# Fitting an antibody to an acidic surface of a DUF2293 protein

The surface this antibody covers is a set of helices and loops rich in aspartate, with aromatic side chains and a proline among the charges. It belongs to a DUF2293 domain-containing protein from Hyphomicrobiales.

Target sequence: MTTKRQQAIAKALTSTIPRVPYFDAEAIRGAAGSRRMRDLPPATALWLAAVAYIRHAHTDYDTLLDDGYGRDAARFFVVDAINDVLDRWGATRRLEPDATDEGDDLASGRIDDDQE

Starting antibody Fv: VH: EVQLLESGGGLVQPGGSLRLSCAASGFTISSNFMSWVRQAPGKGLEWVSSILRRRGRTYYADSVKGRFTISRDNSKNTLYLQMNSLRAEDTAVYYCARLFIDDSGENAALDVWGQGTTVTVSS VL: QAVLTQPASLSASPGASASLTCTLRSGINVGYRFIYWYQQKPGSPPQYLLRYYSDSFKQQGSGVPSRFSGSKDASANAGILLISGLQSEDEADYYCMIAQQFDAVFGGGTKLTVL

Predicted structure:
């Protein structure tokens, strides 16, 4: 049994990234359904989770940060790689070069949803 | 003035090795992403290898992976390409190039190229 | 299947314009890529000209005349280098490139002849 919100996220995933591989889809659904994203509309949570997941799992973003590039430069440089993955997954949306990394902040635990 | 100067090219037999050098002046190699790009006679440009600035993570084209090693010596301000197990298809002019990146990443390009050094792999 | 396809040659008259195309293979959408352009004269290394994503995200190389500009043709899935007011010194090979971070893929190049 899944919650109404979990069903909405799953539907948003299928409509937004219909060819996402199974294991990537599991990670993205989990992140989008996290407590940190509970106040976001389901489709918005799905999109931010997908972008953050791709950035960390399918690009050299973290390697660039470890090598001393600032977040703005690293984010700008990996936008093409993120859009390559989105192309392969049949995505209905793409990133612009100046897109924020708000989803990264939510995924990293900067907004703790265990306590208020 | 910002300049790059390659050296170490030459004639080598298949299976042999060469080490290319690229001396930089006017900027610090360790503060920049650096690349090797090659051009076979009468052919287009082919990216070969890159090294990041701080930790020096390296990247290689599939055609050279396992045979070529990019490195640098920061005290000499010099980039290297160690080429092992050379093949006839590695025959090319080898350029080193700098990737300039500003803090925003919006101004980024391989903006400085050396004059190249020629490698000929022939029996 | 080549990732980037450029015509091997193009001719144009002094004072005219040349439109050089760089077509991405199926599966790579030109609309979501920076397209980089380089000029190479015989016996010389390549020289960076410009990059183009959109009119909002573009950058001209240092010292590159404004008569060099980038654009895209979405219907052809192609980047375009436009050279207006052609001069004899514009006769060169022109390469396009796309990057994923620091991995780079070049097109085969177009030899521009200025008659």
């Amino acid at each position: 049994m899944t919650t109404k919100r979990q069903q909405a996220i799953a539907k948003a995933l299928t409509s937004t990234i219909p060819r996402v591989p199974y294991f990537d889809a599991e990670a993205i659904r989990g992140a989008a359904g996290s407590r940190r994203m509970r106040d976001l509309p389901p489709a918005t949570a799905l999109w931010l989770a997908a972008v953050a997941y791709i950035r960390h799992a399918h690009t050299d973003y973290d390697t660039l940060l470890d090598d001393g590039y600032g977040r703005d430069a690293a984010r700008f440089f990996v936008v093409d790689a993120i859009n390559d993955v989105l192309d392969r997954w049949g995505a209905t949306r793409r990133l612009e070069p100046d897109a924020t990394d708000e989803g990264d902040d939510l995924a990293s635990g900067r907004i703790d949803d265990d306590q208020e | 003035e910002v300049q790059l100067l390659e050296s170490g090219g030459g004639l080598v037999q298949p299976g042999g090795s060469l080490r290319l050098s690229c001396a930089a002046s006017g900027f610090t190699i360790s503060s920049n992403f650096m690349s090797w790009v090659r051009q076979a006679p009468g052919k287009g440009l082919e990216w070969v290898s890159s090294i990041l600035r701080r930790r020096g993570r390296t990247y290689y084209a599939d055609s050279v992976k396992g045979r070529f090693t990019i490195s640098r010596d920061n005290s000499k301000n010099t980039l290297y390409l160690q080429m092992n197990s050379l093949r006839a298809e590695d025959t090319a002019v080898y350029y080193c190039a700098r990737l300039f990146i500003d803090d925003s990443g919006e101004n980024a390009a391989l903006d400085v190229w050396g004059q190249g050094t020629t490698v000929t792999v022939s029996s | 299947q080549a990732v980037l396809t450029q015509p091997a040659s193009l001719s144009a008259s002094p004072g005219a314009s040349a439109s050089l195309t760089c077509t991405l293979r199926s599966g790579i959408n030109v609309g979501y890529r920076f397209i980089y352009w380089y000029q190479q004269k015989p016996g010389s290394p390549p020289q960076y000209l410009l990059r183009y994503y959109s009119d909002s995200f573009k950058q001209q190389g240092s010292g590159v005349p404004s008569r060099f500009s980038g654009s895209k043709d979405a219907s052809a899935n192609a980047g375009i280098l436009l050279i207006s007011g052609l001069q004899s010194e514009d006769e060169a090979d022109y390469y396009c490139m796309i990057a994923q971070q620091f991995d780079a893929v070049f097109g085969g190049g177009t030899k521009l002849t200025v008659l």

All structures and binding effects here are computed, and only experiments could confirm them. Numbering runs sequentially along each chain, without an antibody numbering scheme. Antibody residues are marked heavy or light, and all others belong to the target. Each design is made from and compared with the current lead, initially the starting antibody.

## Design 1

Heavy R54 rests against target D67 and G68, and light F102 against target L64. What follows from R to Y at heavy position 54 and F to P at light position 102?

The pair is predicted to be severely damaging. No reliable complex emerges, so contacts cannot explain the loss, though removing a positive charge and constraining a loop with proline are both plausible causes.

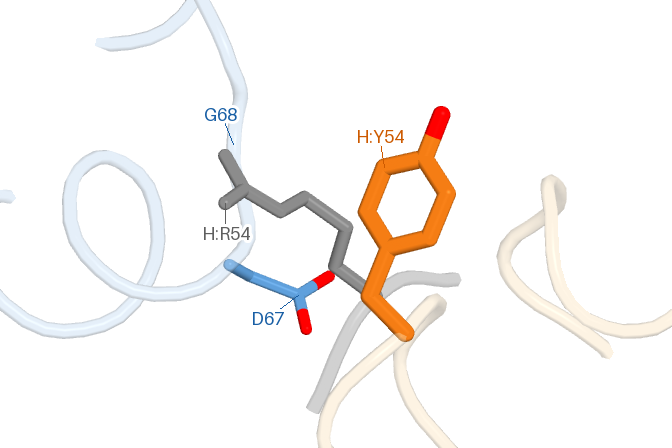
R to Y at heavy position 54 beside target D67 and G68, with the old side chain gray, the new one orange and target residues blue. These views use one predicted model apiece and draw its polar contacts as dashes; a bond that most other predictions lack is treated as absent in the text.

## Design 2

Heavy I101 contacts target Y69 and F77, while heavy R54 meets D67 and G68. How do R to N at heavy position 54 and I to Y at heavy position 101 fare?

They are predicted to be severely damaging, leaving the antibody's placement uncertain. Both designs so far remove heavy R54, which hints that it matters, but neither isolates it.

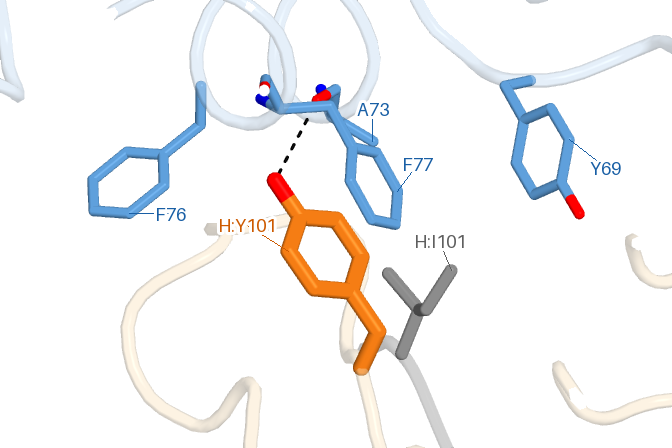
I to Y at heavy position 101, with target Y69, A73, F76 and F77.

## Design 3

Light Y32 lies against target N83 and R94. Light F34 touches F76 and P97, and its backbone hydrogen-bonds to D80. What about Y to K at light position 32 with F to R at light position 34?

The prediction is that this is damaging. There is no dependable structure to inspect, but extra positive charge may be a poor substitute for aromatic packing, even on an acidic target.

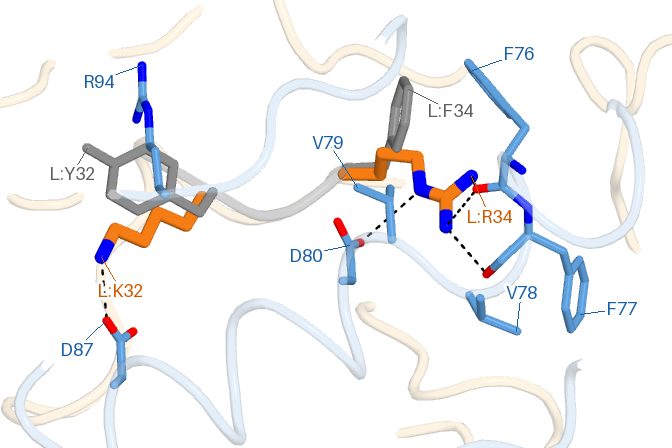
Y to K at light position 32 and F to R at light position 34, near target F76, D80, D87 and R94.

## Design 4

Heavy R55 touches target D66 and hydrogen-bonds to its backbone, while its own backbone bonds to D67. Light I28 grazes D87. What do R to K at heavy position 55 and I to L at light position 28 do?

Together they are predicted to be advantageous, and both enter the current lead. Heavy K55 keeps the D67 bond and forms a salt bridge with D66. Light L28 grazes D84, and light Y53 gains a hydrogen bond to N83. Either the charge pairing or a subtle shift in the light chain could be responsible.

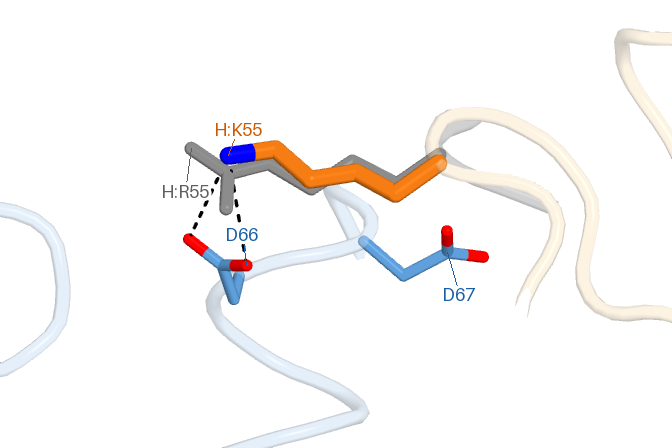
R to K at heavy position 55, with target D66 and D67.

## Design 5

Heavy R53 hydrogen-bonds to target D67 and G68 and leans on Y69. Light F102 now contacts D60, L64 and F77. What comes of R to G at heavy position 53 and F to Y at light position 102?

A severely damaging effect is predicted, with no trustworthy binding arrangement. Glycine removes the side chain and may loosen the loop, while tyrosine's hydroxyl may be hard to accommodate.

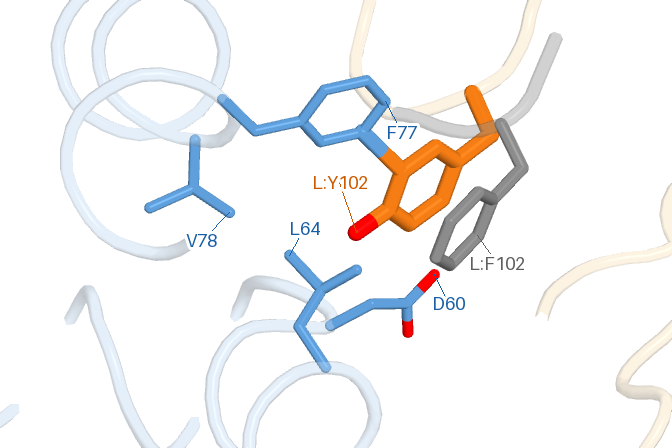
F to Y at light position 102, among target D60, L64, F77 and V78.

## Design 6

Light R33 touches target D80 and forms a salt bridge with D84, and heavy R53 engages D67, G68 and Y69. How does R to S at heavy position 53 work with R to Y at light position 33?

This too is predicted to be severely damaging, and the complex is unresolved. Losing arginines that face an acidic surface probably sacrifices both attraction and hydrogen bonding.

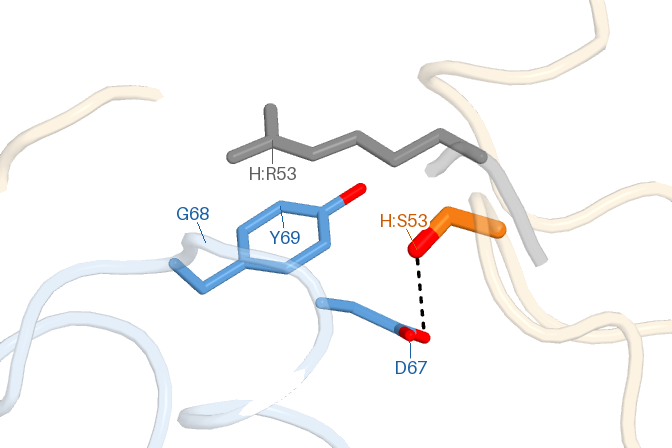
R to S at heavy position 53, beside target D67, G68 and Y69.

## Design 7

Heavy L52 sits against target D67, while light F34 meets F76, D80 and P97. What is the effect of L to I at heavy position 52 and F to Y at light position 34?

Conservative as they look, these changes are predicted to be severely damaging. No reliable contacts are available to say why. Branching nearer the backbone or adding a hydroxyl could each upset a close fit.

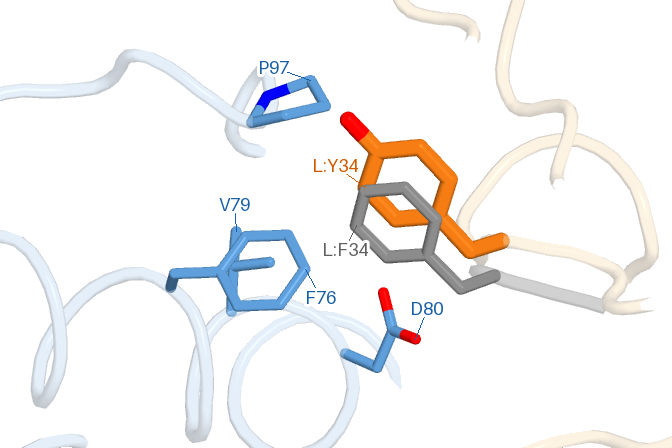
F to Y at light position 34, with target F76, V79, D80 and P97.

## Design 8

Light L28 brushes target D84. Light Y53 hydrogen-bonds to N83 and the L95 backbone and rests on P97. What happens with L to F at light position 28 and Y to M at light position 53?

The combination is predicted to be damaging. Light F28 finds no lasting contact, and light M53 keeps only P97. Elsewhere, the heavy K55 salt bridge and some light-chain packing disappear. Losing the tyrosine's hydrogen bonds probably contributes.

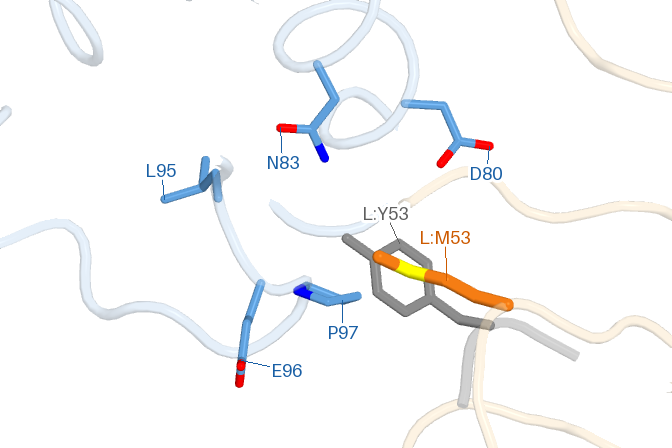
Y to M at light position 53, near target N83, L95 and P97.

## Design 9

Light F34 contacts target F76, D80 and P97, and light F102 contacts D60, L64 and F77. How does F to L at both light positions 34 and 102 turn out?

It is predicted to be damaging. Light L34 retains F76 and the backbone bond but stops packing against D80 and P97, while light L102 loses F77. Heavy-chain contacts also rearrange. Leucine seems to lack the reach of the rings it replaces.

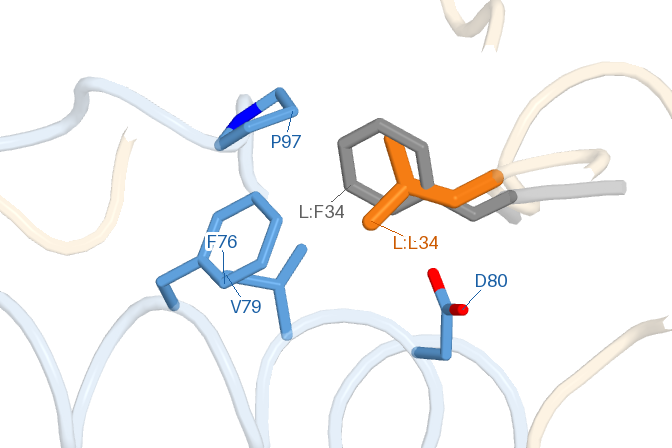
F to L at light position 34, with target F76, D80 and P97.

## Design 10

Heavy R57 hydrogen-bonds to target T63, and heavy Y59 only skims D60 and T63. What results from R to G at heavy position 57 and Y to F at heavy position 59?

These changes are predicted to be tolerated, with no clear gain, so the current lead stays. Neither new residue holds a contact, and heavy K55's salt bridge and light F34's packing against D80 lapse. These interactions appear dispensable here.

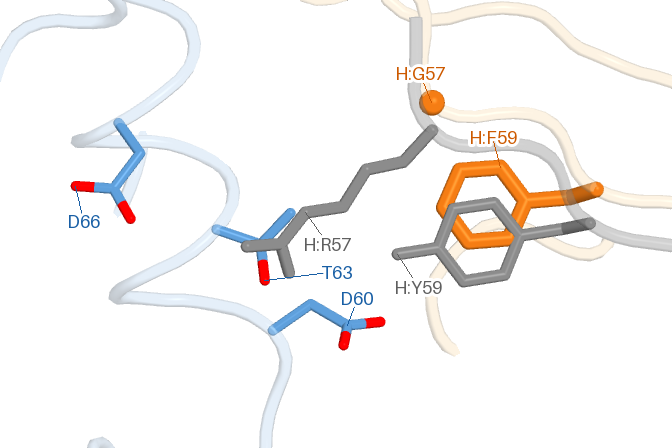
R to G at heavy position 57 and Y to F at heavy position 59, with target D60, T63 and D66.

## Design 11

Light Y53 bonds to target N83 and L95 and touches P97, while light F57 covers F76, P97 and D98. What about Y to T at light position 53 with F to Y at light position 57?

The predicted effect is damaging. Light Y57 keeps its packing and adds a hydrogen bond to D98, but light T53 loses hold of the target, and light Y32's backbone bond to N83 goes too. Threonine is probably too short to stand in for tyrosine.

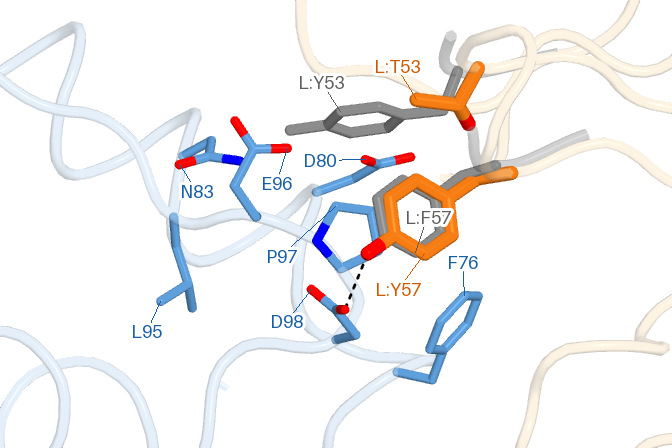
Y to T at light position 53 and F to Y at light position 57, near target F76, N83, L95, P97 and D98.

## Design 12

Light N29 just reaches target D87, and light Y53 engages N83, L95 and P97. How do N to K at light position 29 and Y to K at light position 53 fare?

They are predicted to be severely damaging. Light K29 packs against D87, and light K53 keeps P97 and forms a salt bridge with E96. However, the tyrosine's hydrogen bonds vanish, as do bonds from heavy R53 and R54 to D67. The new charge pair apparently cannot make up for them.

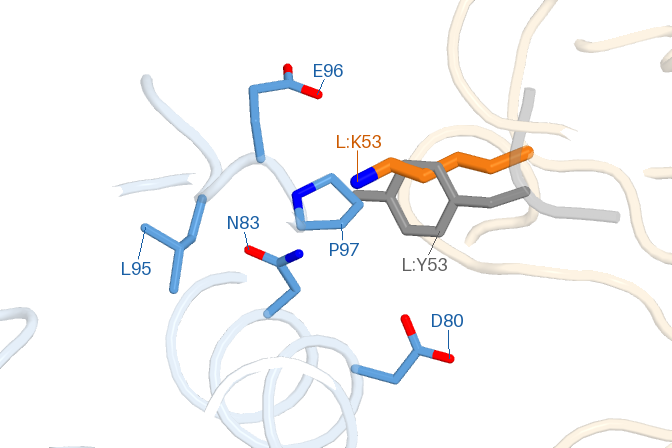
Y to K at light position 53, with target N83, L95, E96 and P97.

## Design 13

Heavy Y59 has glancing contact with target D60 and T63, as light N29 does with D87. What follows from Y to R at heavy position 59 and N to H at light position 29?

The pair is predicted to be tolerated but neutral, and is not carried forward. Heavy R59 forms a salt bridge with D60, light H29 still grazes D87, and light F34 loses its packing against D80. The bridge may only repay the cost of stripping water from its charges.

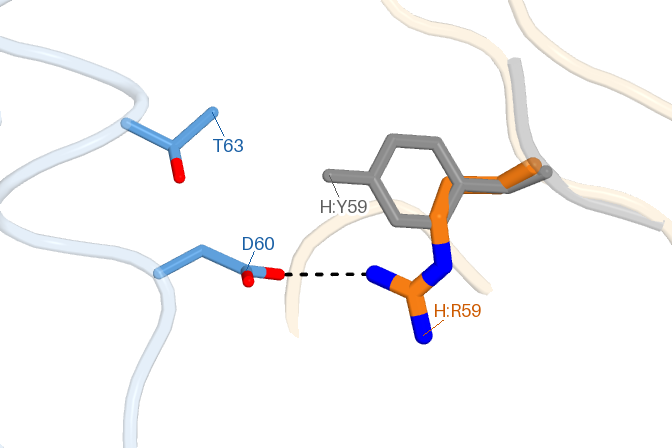
Y to R at heavy position 59, beside target D60 and T63.

## Design 14

Heavy S104 skims target D72, A73 and F76. Light Y32 lies against N83 and R94, with its backbone bonded to N83. What do S to R at heavy position 104 and Y to L at light position 32 do?

This design is predicted to be damaging. Heavy R104 remains marginal, while light L32 touches N83, D87 and R94 without the backbone bond. Despite new bonds elsewhere, light Y53 loses its bond to L95, suggesting that the light chain sits less well.

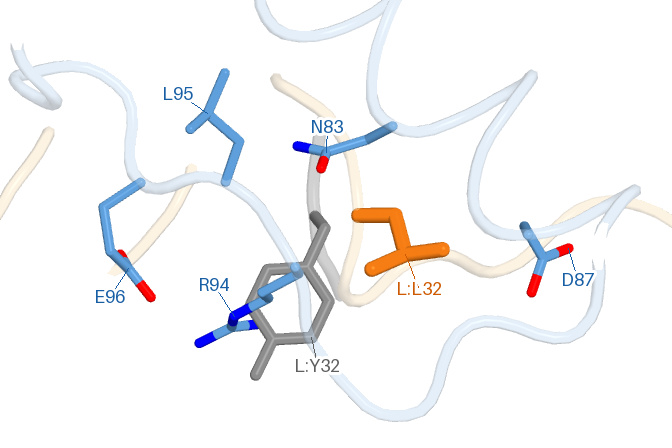
Y to L at light position 32, near target N83, D87, R94 and L95.

## Design 15

Heavy A108 has no persistent target contact, while light F34 meets target F76, D80 and P97. What comes of A to I at heavy position 108 and F to W at light position 34?

An advantageous effect is predicted, and both changes join the current lead. Heavy I108 reaches F77. Light W34 gives up F76 but keeps D80, including the backbone bond, and P97. Light F57 gains E96, and light Q101 gains D60. The larger hydrophobic side chains may fill the interface better, though their contributions cannot be separated.

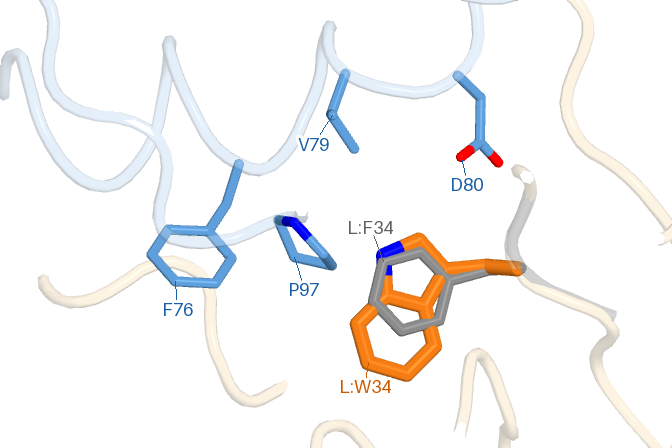
F to W at light position 34, with target F76, V79, D80 and P97.

## Design 16

Heavy F33 only brushes target Y69, and heavy D102 grazes A73. What happens with F to I at heavy position 33 and D to S at heavy position 102?

The changes are predicted to be advantageous, and both are kept. Heavy I33 settles against Y69, heavy S102 still grazes A73, and heavy I101 gains A73, while light F102 loses a contact with T63. Closer packing, less repulsion from the acidic target, or both could explain the gain.

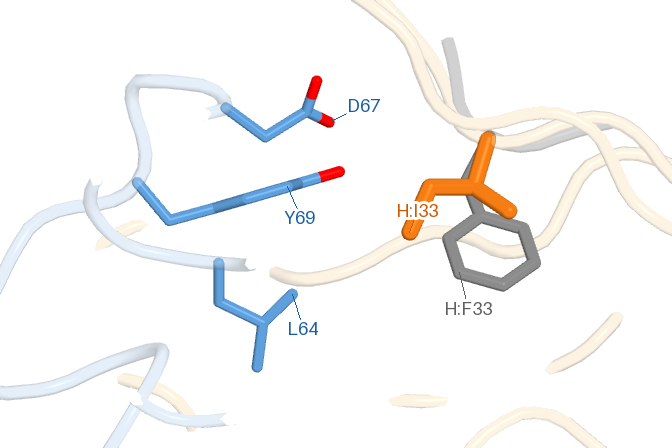
F to I at heavy position 33, beside target L64, D67 and Y69.

## What the predictions favor

Design 16 is the best overall and is predicted to be strongly advantageous relative to the start. It carries heavy I33, K55, S102 and I108 with light L28 and W34.

Final sequence: VH: EVQLLESGGGLVQPGGSLRLSCAASGFTISSNIMSWVRQAPGKGLEWVSSILRRKGRTYYADSVKGRFTISRDNSKNTLYLQMNSLRAEDTAVYYCARLFISDSGENIALDVWGQGTTVTVSS VL: QAVLTQPASLSASPGASASLTCTLRSGLNVGYRWIYWYQQKPGSPPQYLLRYYSDSFKQQGSGVPSRFSGSKDASANAGILLISGLQSEDEADYYCMIAQQFDAVFGGGTKLTVL

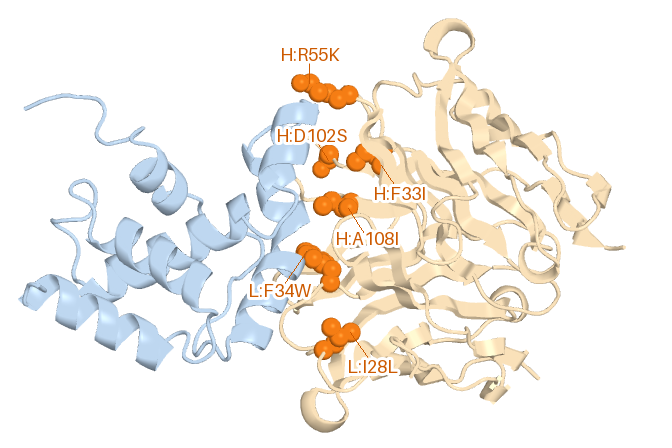
The whole final complex, with the target pale blue, the antibody pale orange and side chains that differ from the start as orange spheres.

Because the changes come in pairs, preferences at single positions are inferences. The predictions favor hydrophobic cover for target Y69, F76 and F77, supplied by aliphatic heavy I33, L99, I101 and I108 and aromatic light F102. They also favor basic side chains at heavy positions 53 to 55, around target D67 and G68, and light R33 facing D80 and D84.

Around target D80, N83 and the loop bearing P97, they favor aromatic residues: tyrosine at light position 32, tryptophan or phenylalanine at light position 34, and a ring at light position 57. Light Y53 combines packing with hydrogen bonding, and every design that replaces it fares worse. Heavy positions 57 and 59 appear more forgiving.

The predictions argue against removing heavy R53 or R54, shrinking the light-chain rings, or placing tyrosine at light positions 34 and 102. They give little reason to chase salt bridges alone, since even the one from heavy K55 is absent in the final complex. Added charge is disfavored on this acidic surface when it costs aromatic packing and established hydrogen bonds.